Nanobody mutations against a YorD domain protein

The target was a bacteriophage SP-beta YorD domain-containing protein from Schleiferilactobacillus, possibly just one domain of it. Its site combined a strand running from valine through threonine to two phenylalanines with a neighboring arginine and several loops rich in aromatic and other nonpolar side chains.

Target sequence: MAETKYIQVFRTFDAQQTDGTFYAVTFFPEGLKLDWPYTAVPIPAELKGKVVKYDWDQLQWVDTQVDPIQSQITNLITKLNTTDGKAVAADGKAVTAGAKADDATTQALSAQQALLELSDLVLSKDTTGGAK

Starting nanobody (VHH, 119 residues): EVQLLESGGGLVQPGGSLRLSCAASGRTISDATLAWFRQAPGKERELVSEIPPDEPPLYADSVKGRFTISRDNSKNTLYLQMNSLKPEDTAVYYCNAILLLNPLSPVYWGQGTLVTVSS

Structure prediction before any mutation:
Amino acid sequence: MAETKYIQVFRTFDAQQTDGTFYAVTFFPEGLKLDWPYTAVPIPAELKGKVVKYDWDQLQWVDTQVDPIQSQITNLITKLNTTDGKAVAADGKAVTAGAKADDATTQALSAQQALLELSDLVLSKDTTGGAK
Amino acid sequence: EVQLLESGGGLVQPGGSLRLSCAASGRTISDATLAWFRQAPGKERELVSEIPPDEPPLYADSVKGRFTISRDNSKNTLYLQMNSLKPEDTAVYYCNAILLLNPLSPVYWGQGTLVTVSS
Repeated sequence: MAETKYIQVFRTFDAQQTDGTFYAVTFFPEGLKLDWPYTAVPIPAELKGKVVKYDWDQLQWVDTQVDPIQSQITNLITKLNTTDGKAVAADGKAVTAGAKADDATTQALSAQQALLELSDLVLSKDTTGGAK
Repeated sequence: EVQLLESGGGLVQPGGSLRLSCAASGRTISDATLAWFRQAPGKERELVSEIPPDEPPLYADSVKGRFTISRDNSKNTLYLQMNSLKPEDTAVYYCNAILLLNPLSPVYWGQGTLVTVSS
């Protein structure tokens, strides 16, 4: 057993993972019988920079033609929308993430910002009160 | 660091049943892909069954319908129920855990438990 070597193995996926890839990299001892969903076939150099997936019918890596930059942007937008939706769903008491993003230039919601939220409960433009 | 400890192996007659357990320690493994592998004498170690954290389990064709993999995340433990055992099931059974992380997914192995199916 002193001669056991580990080899790089890919756990392949049919669906794109949250990191934008179709695989996970792990290491197994040499001599395992590898079968679906695991392959030790290396990603060919000519596919460097592509979003690749292991095709089990062809037994080789293929270019999915997914744009790496657009895929990453789409995943980030999906995560932002999910987070925004959860904030809205959790809340009768807070602003939406979208309105919060617009308020990003508002310096920290200090204690006075919380007080401002209470003032805004009148949610009139305070057209009578004068100075804001 | 994850440590995996198998138990439940032994000698059983053909047609019998055994239940293997694999207790994990060092961290919670609820987000890990857990699996059983086995290695018969003179053969390569092979996947028996795998259970991802959020997907249905998969089984090698040779054990479908006879073996059931399950996990109990509250006990940090993996199980394999083996029914209708055959002499061909004789092997050392290894617990395996993979933390599917980017860019590298760490893998952990137990030391194995022997199952012998013989009359």

Numbering is sequential along each chain and follows no antibody scheme. All structures and changes in binding were computed, and none was checked by measurement. Each mutant was made from, and compared with, the best nanobody up to that point, called the template.

1. I98L changed a CDR3 isoleucine that lay against target Thr26, Phe28 and Tyr38. Predicted binding was much stronger, and this mutant became the template. Leu98 kept Thr26 but exchanged the two aromatic rings for target Arg11. Since the isomers are equal in size, the gain probably came from shape: branching farther from the backbone may have suited the space between Arg11 and Thr26.

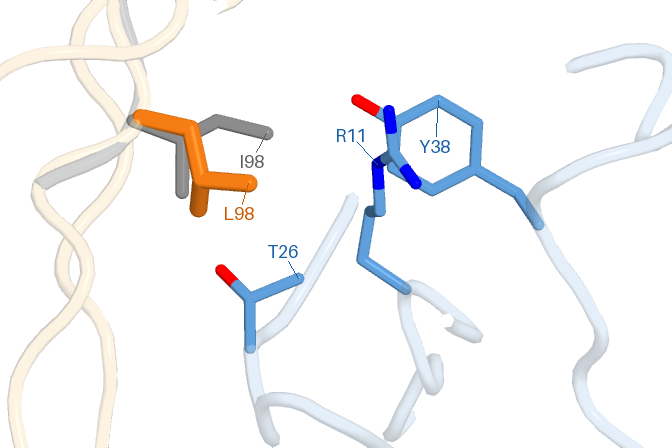
I98L with target Arg11, Thr26 and Tyr38, showing the old side chain in gray, the new one in orange and target residues in blue. Each close-up shows one of several predicted models, with close polar atoms joined by dashes; the description keeps to bonds found in a majority of the models.

2. L58V+L98W+N102R+V107W altered CDR2 and CDR3 together. On the target, Leu58 had touched Trp36 and Pro37, Leu98 had met Arg11 and Thr26, Asn102 had hydrogen-bonded to Asp19, and Val107 had rested on Phe28. The combination was computed to be highly unfavorable. No reliable complex emerged. Two tryptophans may have crowded the strand, but no single mutation could be blamed.

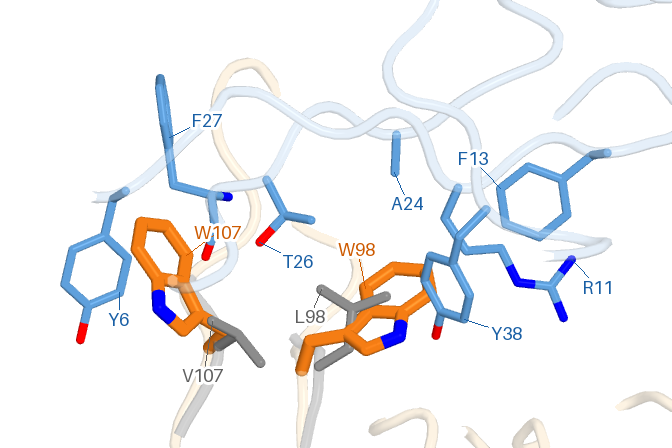
L98W and V107W on the template's pose, near target Arg11, Phe13, Thr26, Phe27 and Tyr38.

3. P56G+P57S+L98I+L100A replaced two CDR2 prolines without lasting target contacts, reverted position 98, and shortened Leu100, which had leaned on target Phe13. This was a far poorer predicted binder, with no dependable docking arrangement. Undoing the favorable leucine plausibly contributed, and removing the prolines may have loosened CDR2.

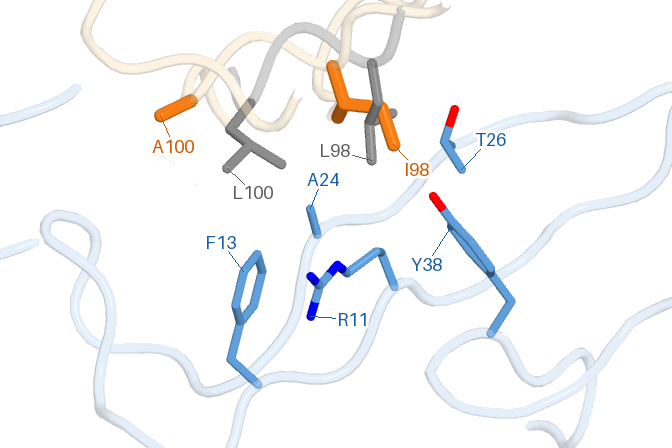
L98I and L100A with target Arg11, Phe13, Ala24, Thr26 and Tyr38.

4. In L58Y+P103G+L104N+V107A, the outgoing Leu58 had contacted target Trp36 and Pro37. In CDR3, Pro103 had grazed target Val25, Leu104 had covered Val25 and Phe27, and Val107 had touched Phe28. Predicted binding was essentially unchanged, so the template stayed. Tyr58 held only Trp36 and Asn104 only Phe27, while Gly103 and Ala107 kept their predecessors' partners. Binder Asn102 lost its hydrogen bond to target Asp19, and binder Glu50 no longer lay against target Tyr38. Gains and losses may have canceled.

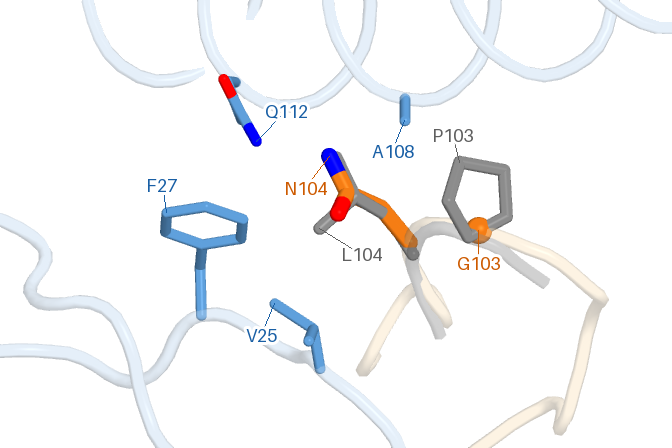
L104N and P103G with target Val25, Phe27, Ala108 and Gln112.

5. E50M+L100G+P103F+L104I removed a CDR2 glutamate that formed a salt bridge with target Arg11 and a hydrogen bond with Tyr38. The three CDR3 residues had touched target Phe13 (Leu100), Val25 (Pro103, lightly), and Val25 and Phe27 (Leu104). The set was predicted to impair binding severely. The nanobody could not be placed with any certainty. Losing the charge pair was one plausible cause among several.

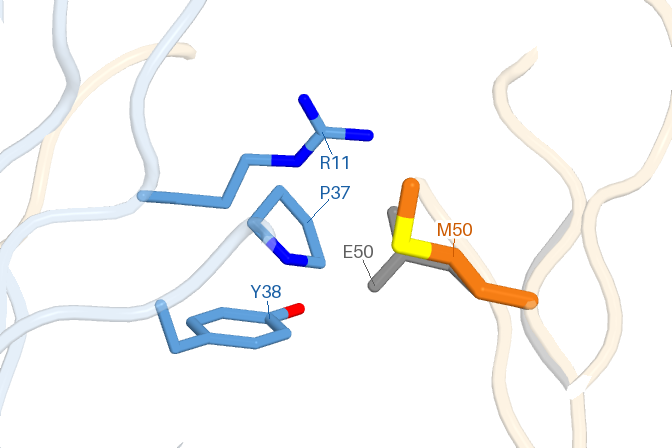
E50M on the template's pose, with target Arg11, Pro37 and Tyr38.

6. E50L alone replaced the same glutamate, the partner of target Arg11 and Tyr38. Predicted binding was weaker. The nanobody docked differently, with Leu50 against target Phe28, Pro29 and Leu32. Leucine offers neither a charge nor a hydrogen-bond acceptor, so the result suggested that Glu50's polar contacts helped set the orientation.

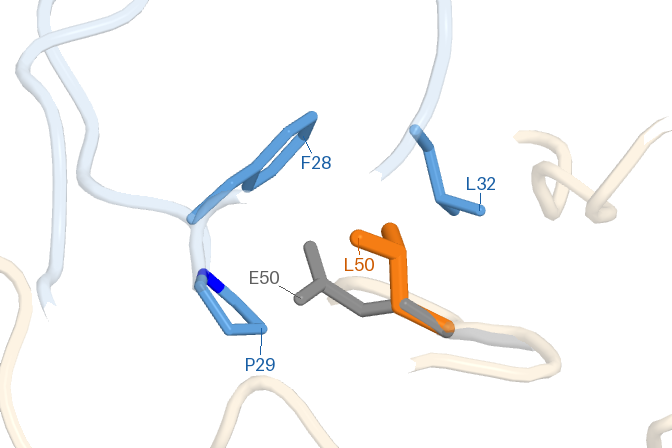
E50L with target Phe28, Pro29 and Leu32.

7. V107A trimmed the CDR3 valine resting on target Phe28. The mutation was predicted to improve binding and was carried into the template. Ala107 still reached Phe28, although binder Asn102 lost its hydrogen bond to target Asp19. A methyl group apparently sufficed, perhaps letting the loop sit more comfortably against the strand. This benefit may have been masked by the other mutations in mutant 4.

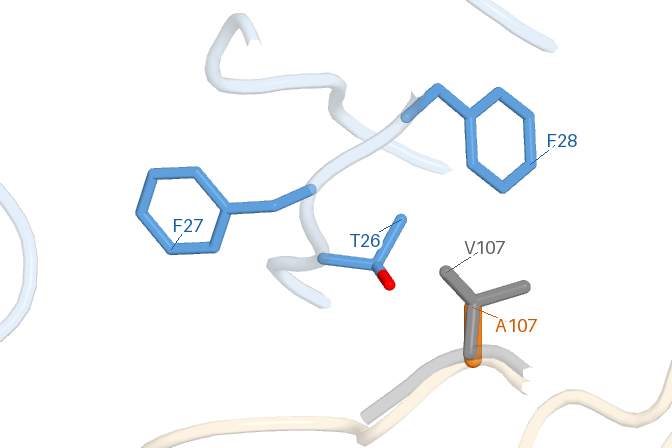
V107A with target Thr26, Phe27 and Phe28.

8. P53L changed a CDR2 proline that had no persistent contact with the target. The result was a much poorer predicted binder. Leu53 made no lasting contact either, yet the nanobody shifted. Binder Glu55 gained a salt bridge to target Arg11, and Leu98 moved from Arg11 to Phe28 and Tyr38. Binder Leu100 left target Phe13, and Glu50 stopped lying against Tyr38. The proline may have mattered indirectly, by holding CDR2 in shape.

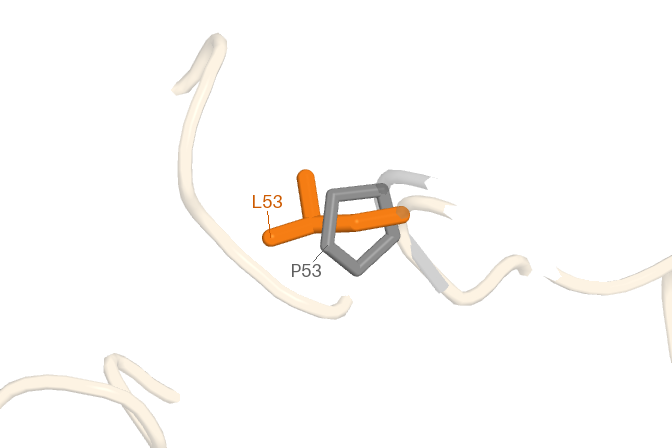
P53L, with no target residue close enough to be drawn.

9. L98W put a large ring in place of the leucine touching target Arg11 and Thr26. It was computed to be strongly unfavorable. Trp98 reached target Arg11, Ala24, Thr26, Phe28 and Tyr38, hydrogen-bonding to the last. However, the nanobody moved, and its Ser105 lost the backbone hydrogen bonds to target Val25 and Thr26, while Ala107 gained one to Phe27. The extra bulk probably pushed CDR3 out of its preferred pairing with the strand, at a cost the added contacts did not repay.

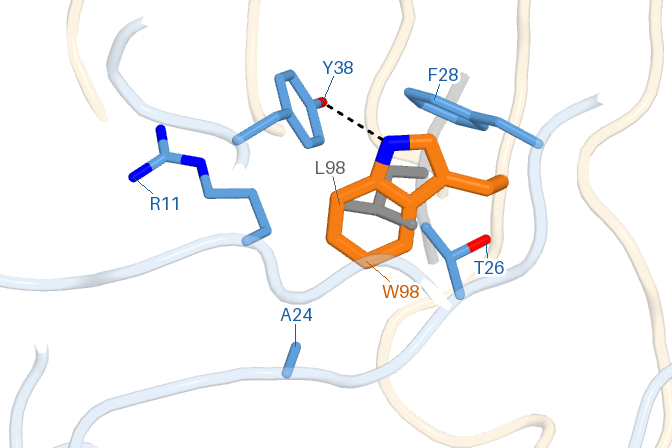
L98W with target Arg11, Ala24, Thr26, Phe28 and Tyr38.

10. L104D introduced a charge where the CDR3 leucine had covered target Val25 and Phe27. Predicted binding fell sharply, and no trustworthy complex was found. Burying a carboxylate against these nonpolar residues would be costly. Neutral asparagine had been tolerated here in mutant 4, albeit with other mutations, so charge seemed a likelier problem than polarity alone.

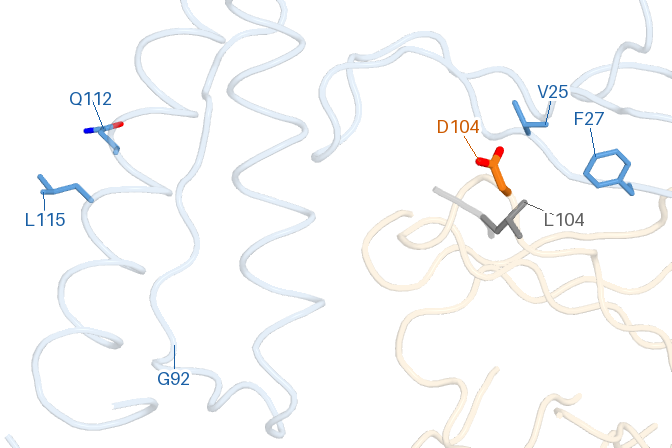
L104D with target Val25, Phe27, Gly92, Gln112 and Leu115.

11. L98E placed an acid at the position contacting target Arg11 and Thr26. This was predicted to impair binding greatly, and it gave no well-defined binding mode. Although a nearby arginine might seem to invite glutamate, Arg11 was already paired with binder Glu50 in the template. A second acid may have repelled the first while sacrificing a nonpolar contact.

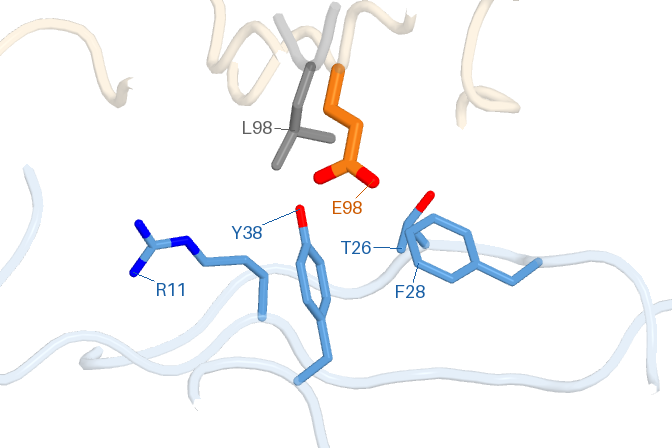
L98E with target Arg11, Thr26, Phe28 and Tyr38.

12. L98S+L99E+L101M+L104R replaced four CDR3 leucines. Leu98 had touched target Arg11 and Thr26, and Leu104 had touched Val25 and Phe27, whereas Leu99 and Leu101 had no regular partners. Predicted binding was far weaker. The complex was too uncertain to interpret, but making both contacting leucines polar or charged probably removed important hydrophobic surface.

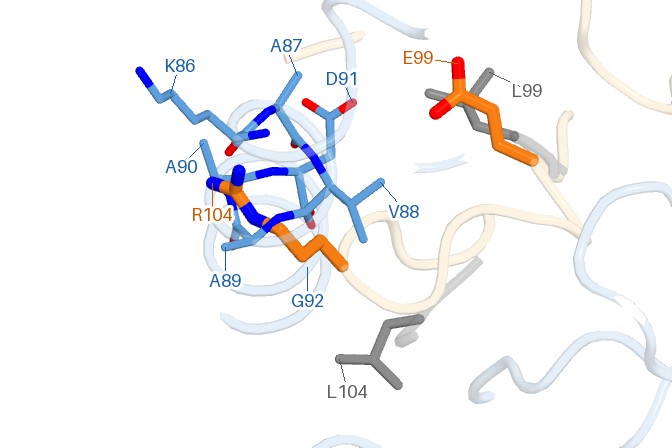
L104R and L99E on the template's pose, near target Lys86 through Gly92.

13. A107F enlarged the alanine beside target Phe28. The mutation was computed to be very unfavorable. Phe107 touched both Phe28 and Tyr38, but the nanobody shifted and its framework Trp109 lost contact with Phe28. The new ring appeared to compete with Trp109 for space. In the single mutants, smaller was better here: alanine surpassed both valine and phenylalanine.

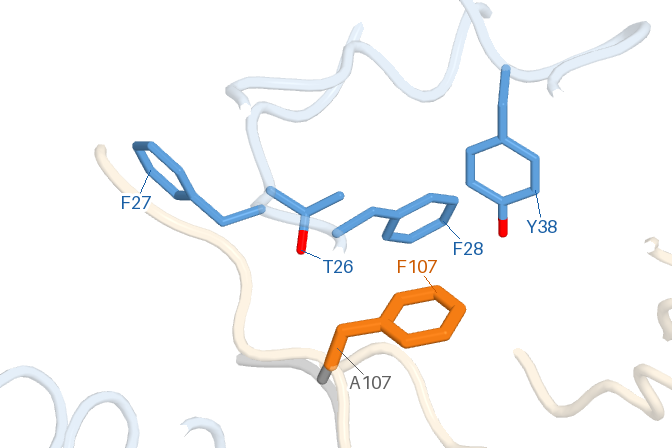
A107F with target Thr26, Phe27, Phe28 and Tyr38.

14. N102G removed a CDR3 side chain that by then only brushed target Asp19 and Lys79. The mutant was a poorer predicted binder. Gly102 remained marginally in touch with Asp19, and the binding position shifted. Such faint contacts did not explain the loss well, though glycine may have made the loop too flexible.

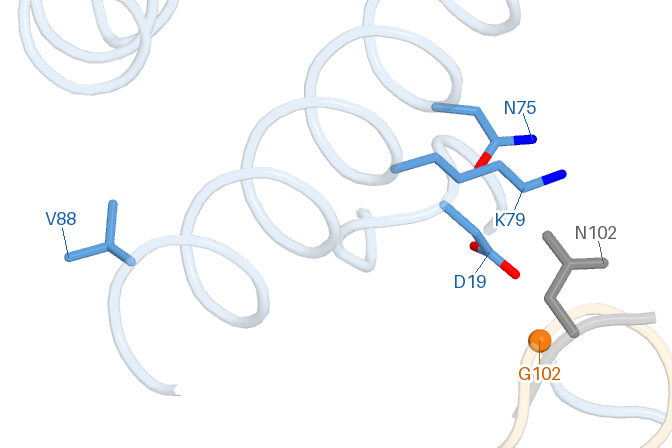
N102G with target Asp19, Asn75, Lys79 and Val88.

15. I29V+T33I+L99V+N102T combined two CDR1 and two CDR3 mutations. Ile29, Thr33 and Leu99 had no sustained target contacts, and Asn102 had only skimmed target Asp19 and Lys79. Predicted binding was stronger, and all four mutations entered the template. In a shifted complex, Ile33 lay against target Arg11 and Phe13, while binder Leu100 left Phe13. Thr102 hydrogen-bonded to target Asp19, and both valines stayed out of steady contact. The new nonpolar contact and the restored hydrogen bond were plausible contributors, but neither was tested alone.

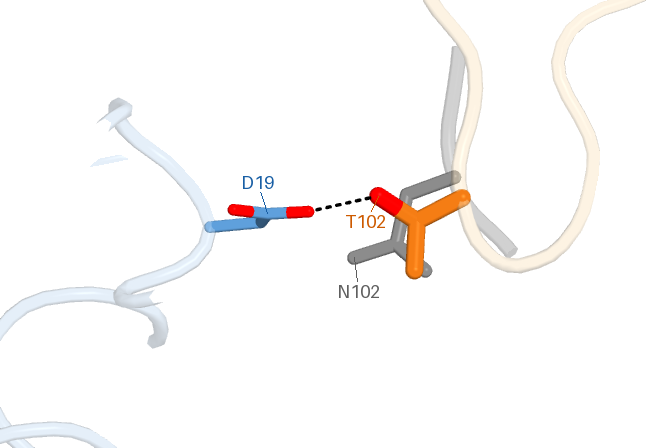
N102T with target Asp19.

16. S105R lengthened the CDR3 serine whose backbone hydrogen-bonded to target Val25 and Thr26. It was predicted to impair binding heavily and was not kept. Arg105 retained the bond to Thr26 but lost the one to Val25. Binder Thr102 let go of target Asp19, and Leu104 left Thr26. Meanwhile, binder Pro106 met target Tyr6, and the Ala107 backbone bonded to Thr26 and Phe27. As with Trp98, a bulky side chain seemed to have forced a less favorable strand pairing.

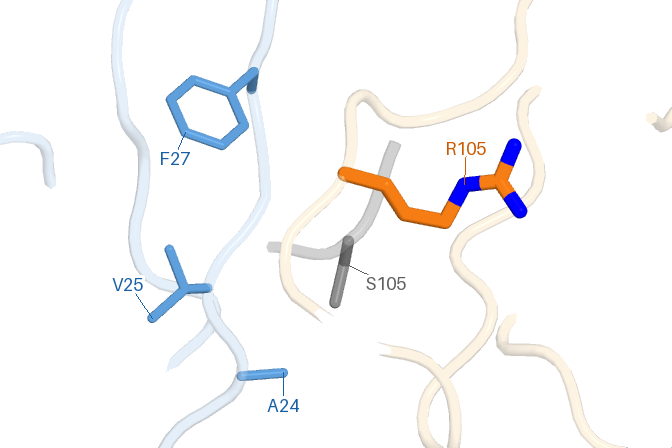
S105R with target Ala24, Val25 and Phe27.

The best design overall was mutant 15, which carried I29V+T33I+I98L+L99V+N102T+V107A. It was a far better predicted binder than the starting nanobody, and its interface was modeled with confidence.

Final sequence: EVQLLESGGGLVQPGGSLRLSCAASGRTVSDAILAWFRQAPGKERELVSEIPPDEPPLYADSVKGRFTISRDNSKNTLYLQMNSLKPEDTAVYYCNALVLLTPLSPAYWGQGTLVTVSS

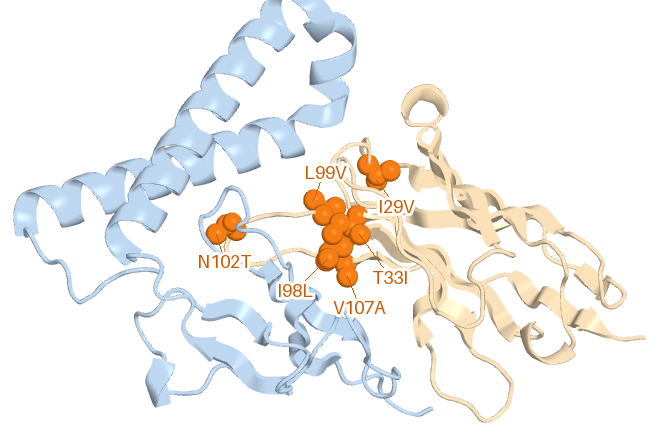
The whole final complex, with the target in pale blue, the nanobody in pale orange and side chains that differ from the start as orange spheres.

The predictions favored a CDR3 fitted closely to the target's Val25 to Phe28 strand. That meant leucine at binder position 98 against Arg11 and Thr26, an uncharged residue such as leucine at 104 over Val25 and Phe27, a small serine at 105 for backbone pairing, and alanine at 107 beside Phe28. In CDR2, they favored Glu50 as the partner of target Arg11 and Tyr38, with Pro53 left intact. Binder Ile33 at target Arg11 and Phe13, and Thr102 at Asp19, were supported only as part of a group.

The rest of the modeled interface came from binder Leu58 on target Trp36 and from the framework, which was never mutated. Binder Phe37 and Trp109 covered target Phe28 and Leu32, Leu47 met Tyr38, and Glu44 to Glu46 engaged the loop around Lys33. The predictions argued against bulky residues at binder positions 98, 105 and 107, acids at 98 and 104, and glycine at 102. Extra contacts did not help when they came at the expense of the existing fit along the strand.